Engineer: The target is uroporphyrinogen-III synthase from Campylobacterota: MVPRAVEDNLQSEIYLCSPKKVEGVSYLPMIRFKRVLEQIDLSRYDTLLFTSKQAVVFTNEICCNWRYKKILAVGEQTAKVCREFGAKDIYFPTEYYGSVLASDIVRNFANAKIVYLRPRVISFDSTAFMQSQGIDIEERILYETQCIEYEKDNLTKNATIIFTSPSTIRCFFKSFQWRESYKAVVIGKTTLEQLPEGICATVSPKATIAACIETAQNM

The starting minibinder has 68 residues: MSEEEREIRKEIAGGIIMTMLQINAAINDIEEDGDEKFSKLLGMTNDEVIQEFNKILEVLTKILIELQ

In silico complex, binder last:
Amino acid sequence: MVPRAVEDNLQSEIYLCSPKKVEGVSYLPMIRFKRVLEQIDLSRYDTLLFTSKQAVVFTNEICCNWRYKKILAVGEQTAKVCREFGAKDIYFPTEYYGSVLASDIVRNFANAKIVYLRPRVISFDSTAFMQSQGIDIEERILYETQCIEYEKDNLTKNATIIFTSPSTIRCFFKSFQWRESYKAVVIGKTTLEQLPEGICATVSPKATIAACIETAQNM
Amino acid sequence: MSEEEREIRKEIAGGIIMTMLQINAAINDIEEDGDEKFSKLLGMTNDEVIQEFNKILEVLTKILIELQ
Repeated sequence: MVPRAVEDNLQSEIYLCSPKKVEGVSYLPMIRFKRVLEQIDLSRYDTLLFTSKQAVVFTNEICCNWRYKKILAVGEQTAKVCREFGAKDIYFPTEYYGSVLASDIVRNFANAKIVYLRPRVISFDSTAFMQSQGIDIEERILYETQCIEYEKDNLTKNATIIFTSPSTIRCFFKSFQWRESYKAVVIGKTTLEQLPEGICATVSPKATIAACIETAQNM
Repeated sequence: MSEEEREIRKEIAGGIIMTMLQINAAINDIEEDGDEKFSKLLGMTNDEVIQEFNKILEVLTKILIELQ
């Protein structure tokens, strides 16, 4: 007779529903980004505004000449990706690079013809506010967020599922049904509130992926 | 309103817009890469960090509207 602890381990994989890949657990990403443009004509613009690494990656997929434009890269990681793809005229507006004042940024781009290559969902209408300052800026929706839909349910019988956000729960249930043998770990109470009724979850003692994994490993 | 005051308002608005763009970029890092820099600093989940950032964006939006 196989010992119960050995049998449970063969059927009890830990799945991490996170965009962040972590060694020691099974990677089960719930979110992907889909480019929604097949081509773009940048000839009308001298300047590109990026606020995400994903926008740079997707621009590079459909246009090779983007890297010869002036780049307004917001965020250090966005600027880094621009440099990695060979863009050289990159404006990275932080105090680290010469005490750039916000007013200097507006004045430096007063005569620019800017396109903002953006995701479908943004936190504020940046184009409208920049236009109110006299900046010649247009926007193009380049990509959007989608749930990853899994065709096959290859989750182990006694899986532990780590949910790291409300959206990972929503996306999980598009592909998978909950089995009573599953265990749930949630990173915090906001995520817990999104679980369907009847599913019990352990809330991680700390709001980190590492704490979630430790919690799952000790279940 | 004087021309000098109008120019000062434009400078302040430009600074607020850039700050809002940087907050938006931080939100994108969280949503796209699972970045935990602010989560660890503040002792809250990434969703809670995004909620606080959106509250800040809301206040800054009100200030921008009043500066016009």

Where does it sit?

Analyst: Its first helix lies across the target's V74, F124, F129 and M130, and reaches polar residues such as T51, K53 and S123. Its third helix also meets F129. All structures and outcomes here are computed, and none is measured.

Engineer: The first trial is Q22E/L64F. What happens?

Analyst: Binder Q22 rests against target V74, and binder L64 against F129. The variant is a better predicted binder and becomes the baseline. E22 stays on V74, while F64 reaches both F129 and Q133. The ring may cover that surface more fully, but neither change can be credited alone.

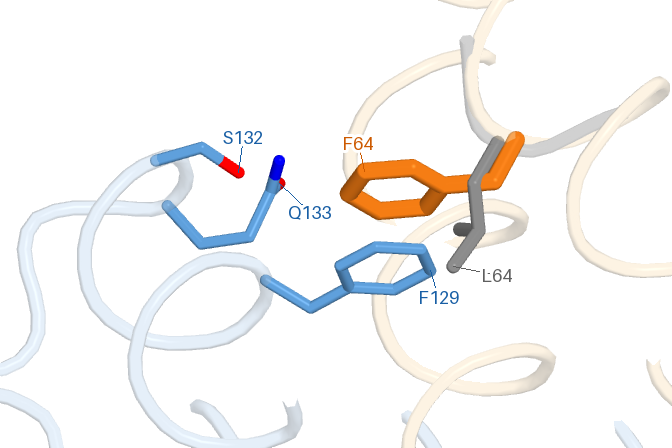
L64F beside target F129, S132 and Q133, with the old side chain gray, the new one orange and target residues blue. Here and below, any dashes link polar atoms that lie close in one sampled model; the text counts only contacts that most of the models share.

Engineer: And I17M/L57N?

Analyst: Binder I17 lies on target F129 and M130, and binder L57 on S123. The predicted effect is strongly negative, so the baseline stays. M17 keeps the same partners and N57 hydrogen-bonds to S123, but binder N24 loses bonds to T51 and the S123 backbone. Either change might disturb the local fit.

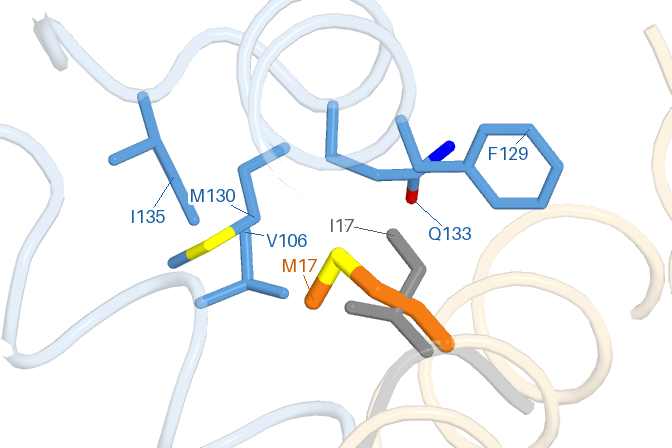
I17M near target F129, M130 and Q133.

Engineer: What about L21K/M44F?

Analyst: Binder L21 nestles against target V74 and F124, while M44, in a binder loop, grazes A207. This is a far poorer predicted binder and is dropped. No reliable complex emerges. Burying lysine's charge in a hydrophobic patch is a plausible cause, though M44F may contribute.

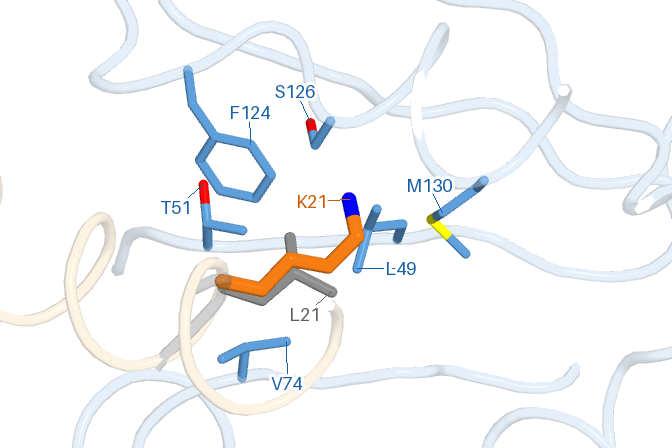
L21K laid onto the earlier design's pose, near target V74, F124 and M130.

Engineer: How does I27M fare?

Analyst: Binder I27 only brushes target S123. Predicted binding is essentially unchanged, so isoleucine stays. Methionine settles against S123 while binder N24 loses some contact there, perhaps an even trade.

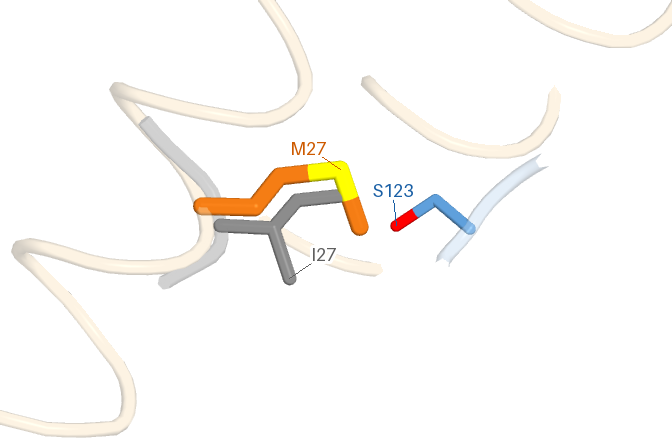
I27M beside target S123.

Engineer: And L57K?

Analyst: L57, on the binder's third helix, leans on target S123. The variant is expected to be a weaker binder and is discarded. Lysine hydrogen-bonds to S123, but binder L21 loses F124, and N24 loses the same bonds as with I17M/L57N. A polar residue here seems to unsettle its neighbours.

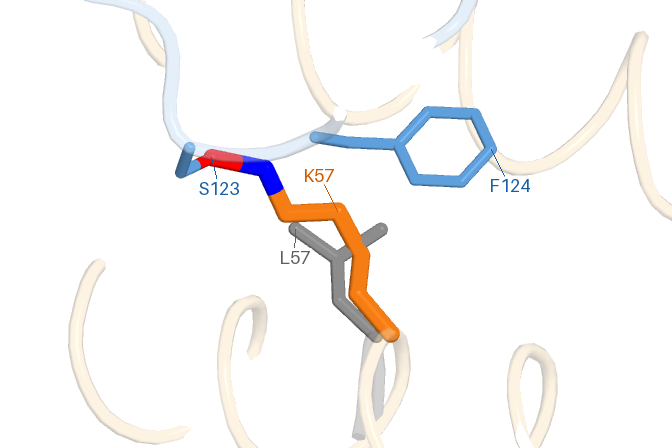
L57K near target S123 and F124.

Engineer: What does N24E do?

Analyst: Binder N24 hydrogen-bonds to target T51, Y116 and S123, and touches F124. The predicted effect is positive, and E24 joins the baseline. It lies against I122 and S123, bonding to the serine's side chain and backbone, while binder L21 gains M130. The longer side chain may fit this target loop better, even though binder L57 loses its contact there.

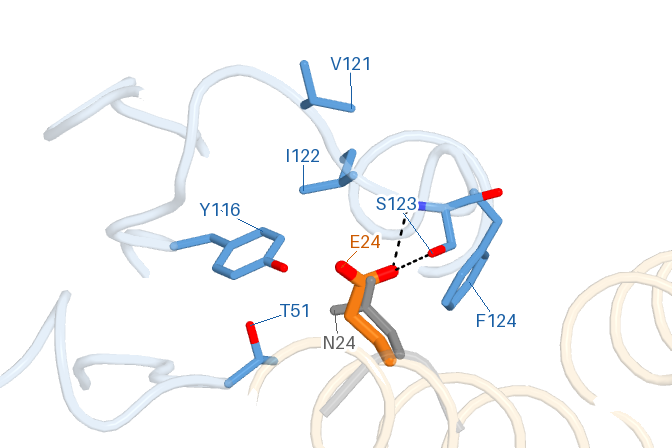
N24E among target T51, Y116, I122 and S123.

Engineer: What about L21D/D33V?

Analyst: Binder L21 now touches target V74, F124 and M130, and binder D33 forms a salt bridge with K53. The pair is expected to be a much weaker binder and is rejected. It has no dependable placement on the target. Charge at position 21 is again a suspect, although valine also cannot make the salt bridge.

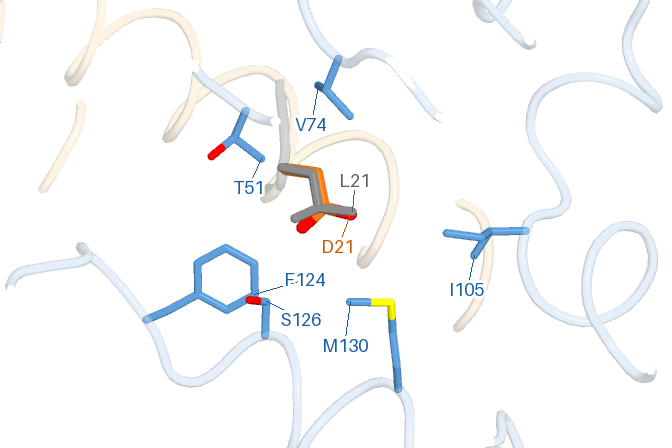
L21D laid onto the earlier design's pose, near target V74, F124 and M130.

Engineer: And the reversal, F64L?

Analyst: Binder F64 covers target F129 and Q133. The predicted effect is neutral, so F64 remains. Leucine still meets F129, though binder M20 loses that contact and binder Q68 its bond to Q133. The ring looks dispensable here, which hints that Q22E mattered earlier without proving it.

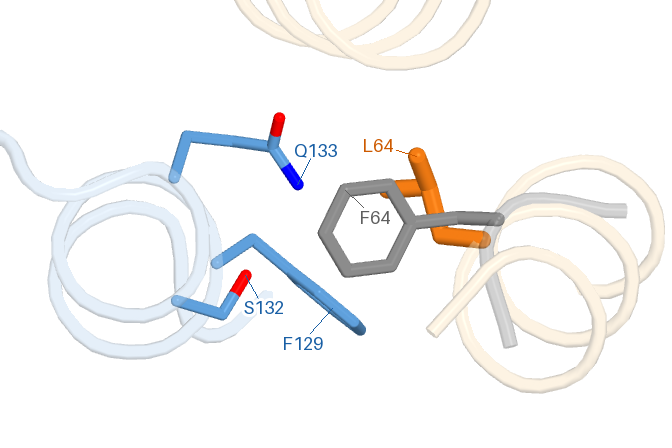
F64L beside target F129, S132 and Q133.

Engineer: How about E11L/D33Y?

Analyst: In this baseline, binder E11 only skims target D104 and R107, while binder D33 pairs with K53. Predicted binding stays about level, and neither change is kept. L11 rests on D104 and Y33 on K53, so new packing may offset the lost salt bridge.

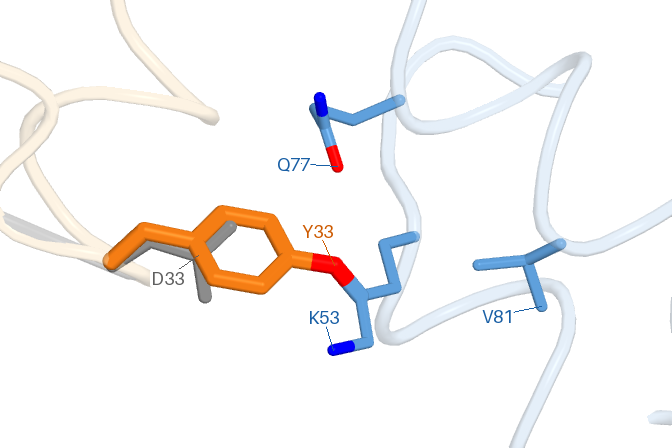
D33Y near target K53, Q77 and V81.

Engineer: What comes of I17L/N28D?

Analyst: Binder I17 contacts target I105, F129 and M130. Binder N28 bonds to the T51 backbone and touches S52. The result is a much poorer predicted binder, so the baseline holds. L17 loses I105, and D28 bonds to T51 but no longer through its backbone. Altered branching or the loss of asparagine's hydrogen-bond donor could be responsible.

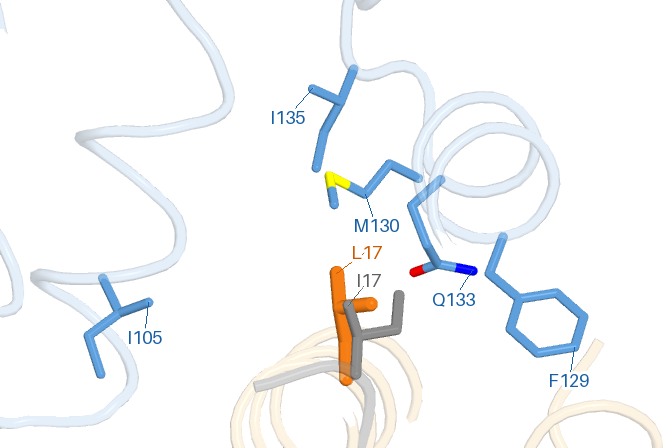
I17L near target I105, F129 and M130.

Engineer: And T19E?

Analyst: Binder T19, on the first helix, has no consistent target contact. The variant is expected to be a stronger binder and becomes the baseline. Glutamate makes only glancing contact with target L101, too little to explain the gain.

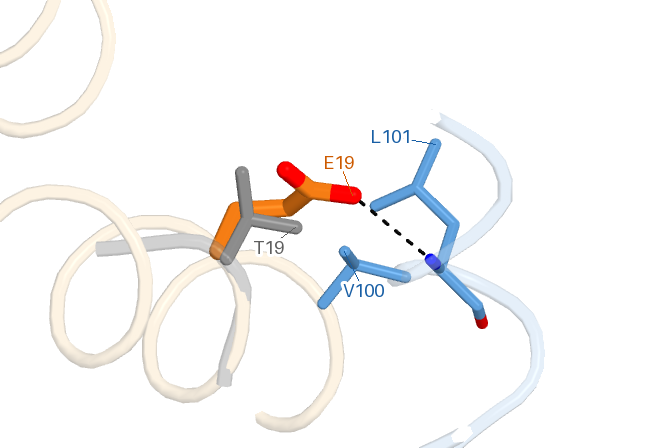
T19E beside target V100 and L101.

Engineer: What does L21A do?

Analyst: Binder L21 still sits among target V74, F124 and M130. The predicted effect is sharply negative, and leucine stays. The alanine variant finds no convincing bound arrangement. Since this lone change adds no charge, leucine's hydrophobic bulk itself appears necessary.

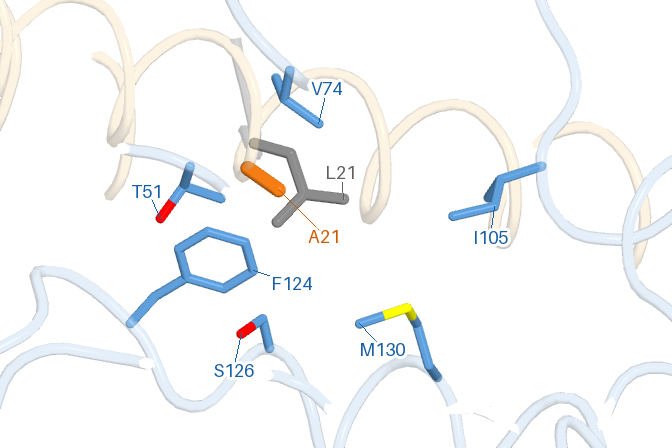
L21A laid onto the earlier design's pose, near target V74, F124 and M130.

Engineer: How does E24R/S39D fare?

Analyst: Binder E24 touches target T51 and I122 and bonds to S123. S39, on the binder's second helix, grazes A207. This is a far poorer predicted binder and is set aside. Its placement is too uncertain to assign contacts. Arginine may be too large for a space that takes asparagine or glutamate, but S39D could share the blame.

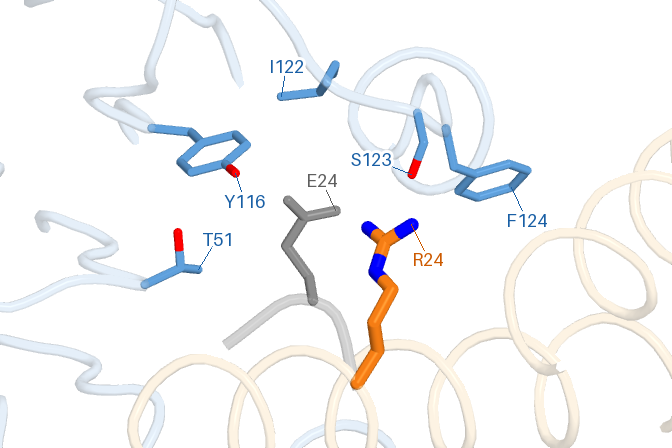
E24R among target T51, Y116, I122 and S123.

Engineer: And G14N?

Analyst: Binder G14 lightly touches target D104, I105 and V106. Predicted binding hardly moves, so glycine stays. Asparagine reaches V106 and Q133, suggesting there is room for a side chain but little to gain from this one.

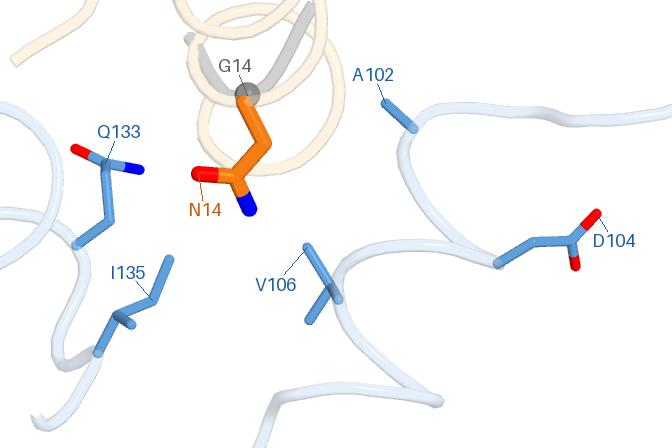
G14N near target D104, V106 and Q133.

Engineer: What about D29E?

Analyst: Binder D29 lies against target Q77. The predicted effect is negligible, and aspartate remains. Glutamate keeps the same charge and partner, which probably explains the tie, although binder E11 loses a salt bridge to target R107.

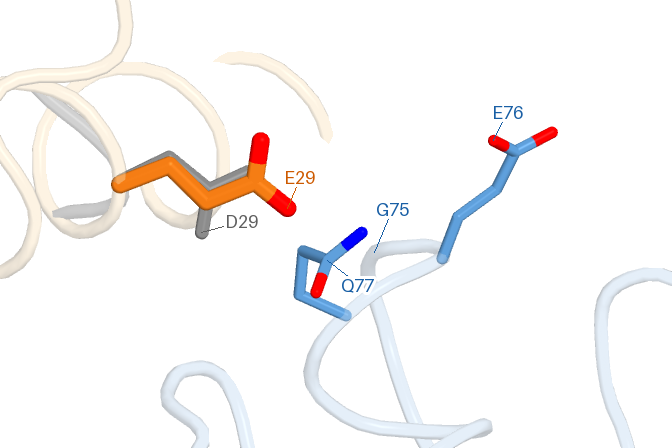
D29E beside target G75, E76 and Q77.

Engineer: Which design is best overall?

Analyst: The one carrying T19E/Q22E/N24E/L64F, a far better predicted binder than the start, with a confidently modelled interface: MSEEEREIRKEIAGGIIMEMLEIEAAINDIEEDGDEKFSKLLGMTNDEVIQEFNKILEVLTKIFIELQ

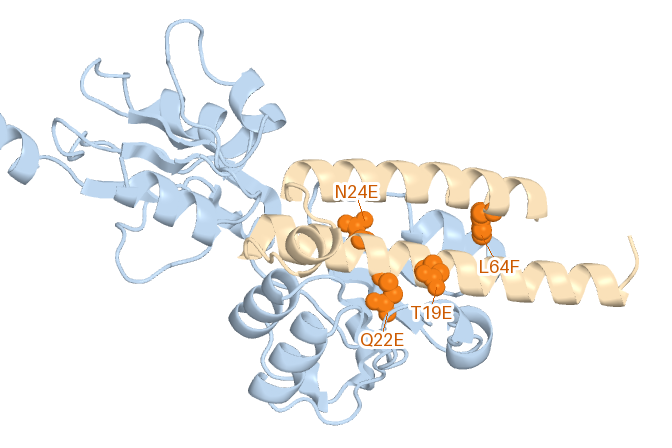
The final complex, with the target pale blue, the binder pale orange and side chains that differ from the start as orange spheres.

Engineer: So what does this target want from a binder?

Analyst: The predictions most clearly favor leucine's hydrophobic bulk at binder position 21, against target V74, F124 and M130, and glutamate at 24, hydrogen-bonded to S123. They also favor glutamate at 19, for unclear reasons, and possibly at 22. Keeping isoleucine at 17 against F129 and M130, and asparagine at 28 on the T51 backbone, looks prudent, though that evidence comes from paired changes.

Position 64 accepts leucine or phenylalanine against target F129, and positions 11, 14, 27, 29 and 33 tolerate the changes tried. The predictions argue against a small or charged residue at 21, a polar one at 57, and probably arginine at 24. A new contact alone does not ensure stronger predicted binding, especially when neighbouring residues lose theirs.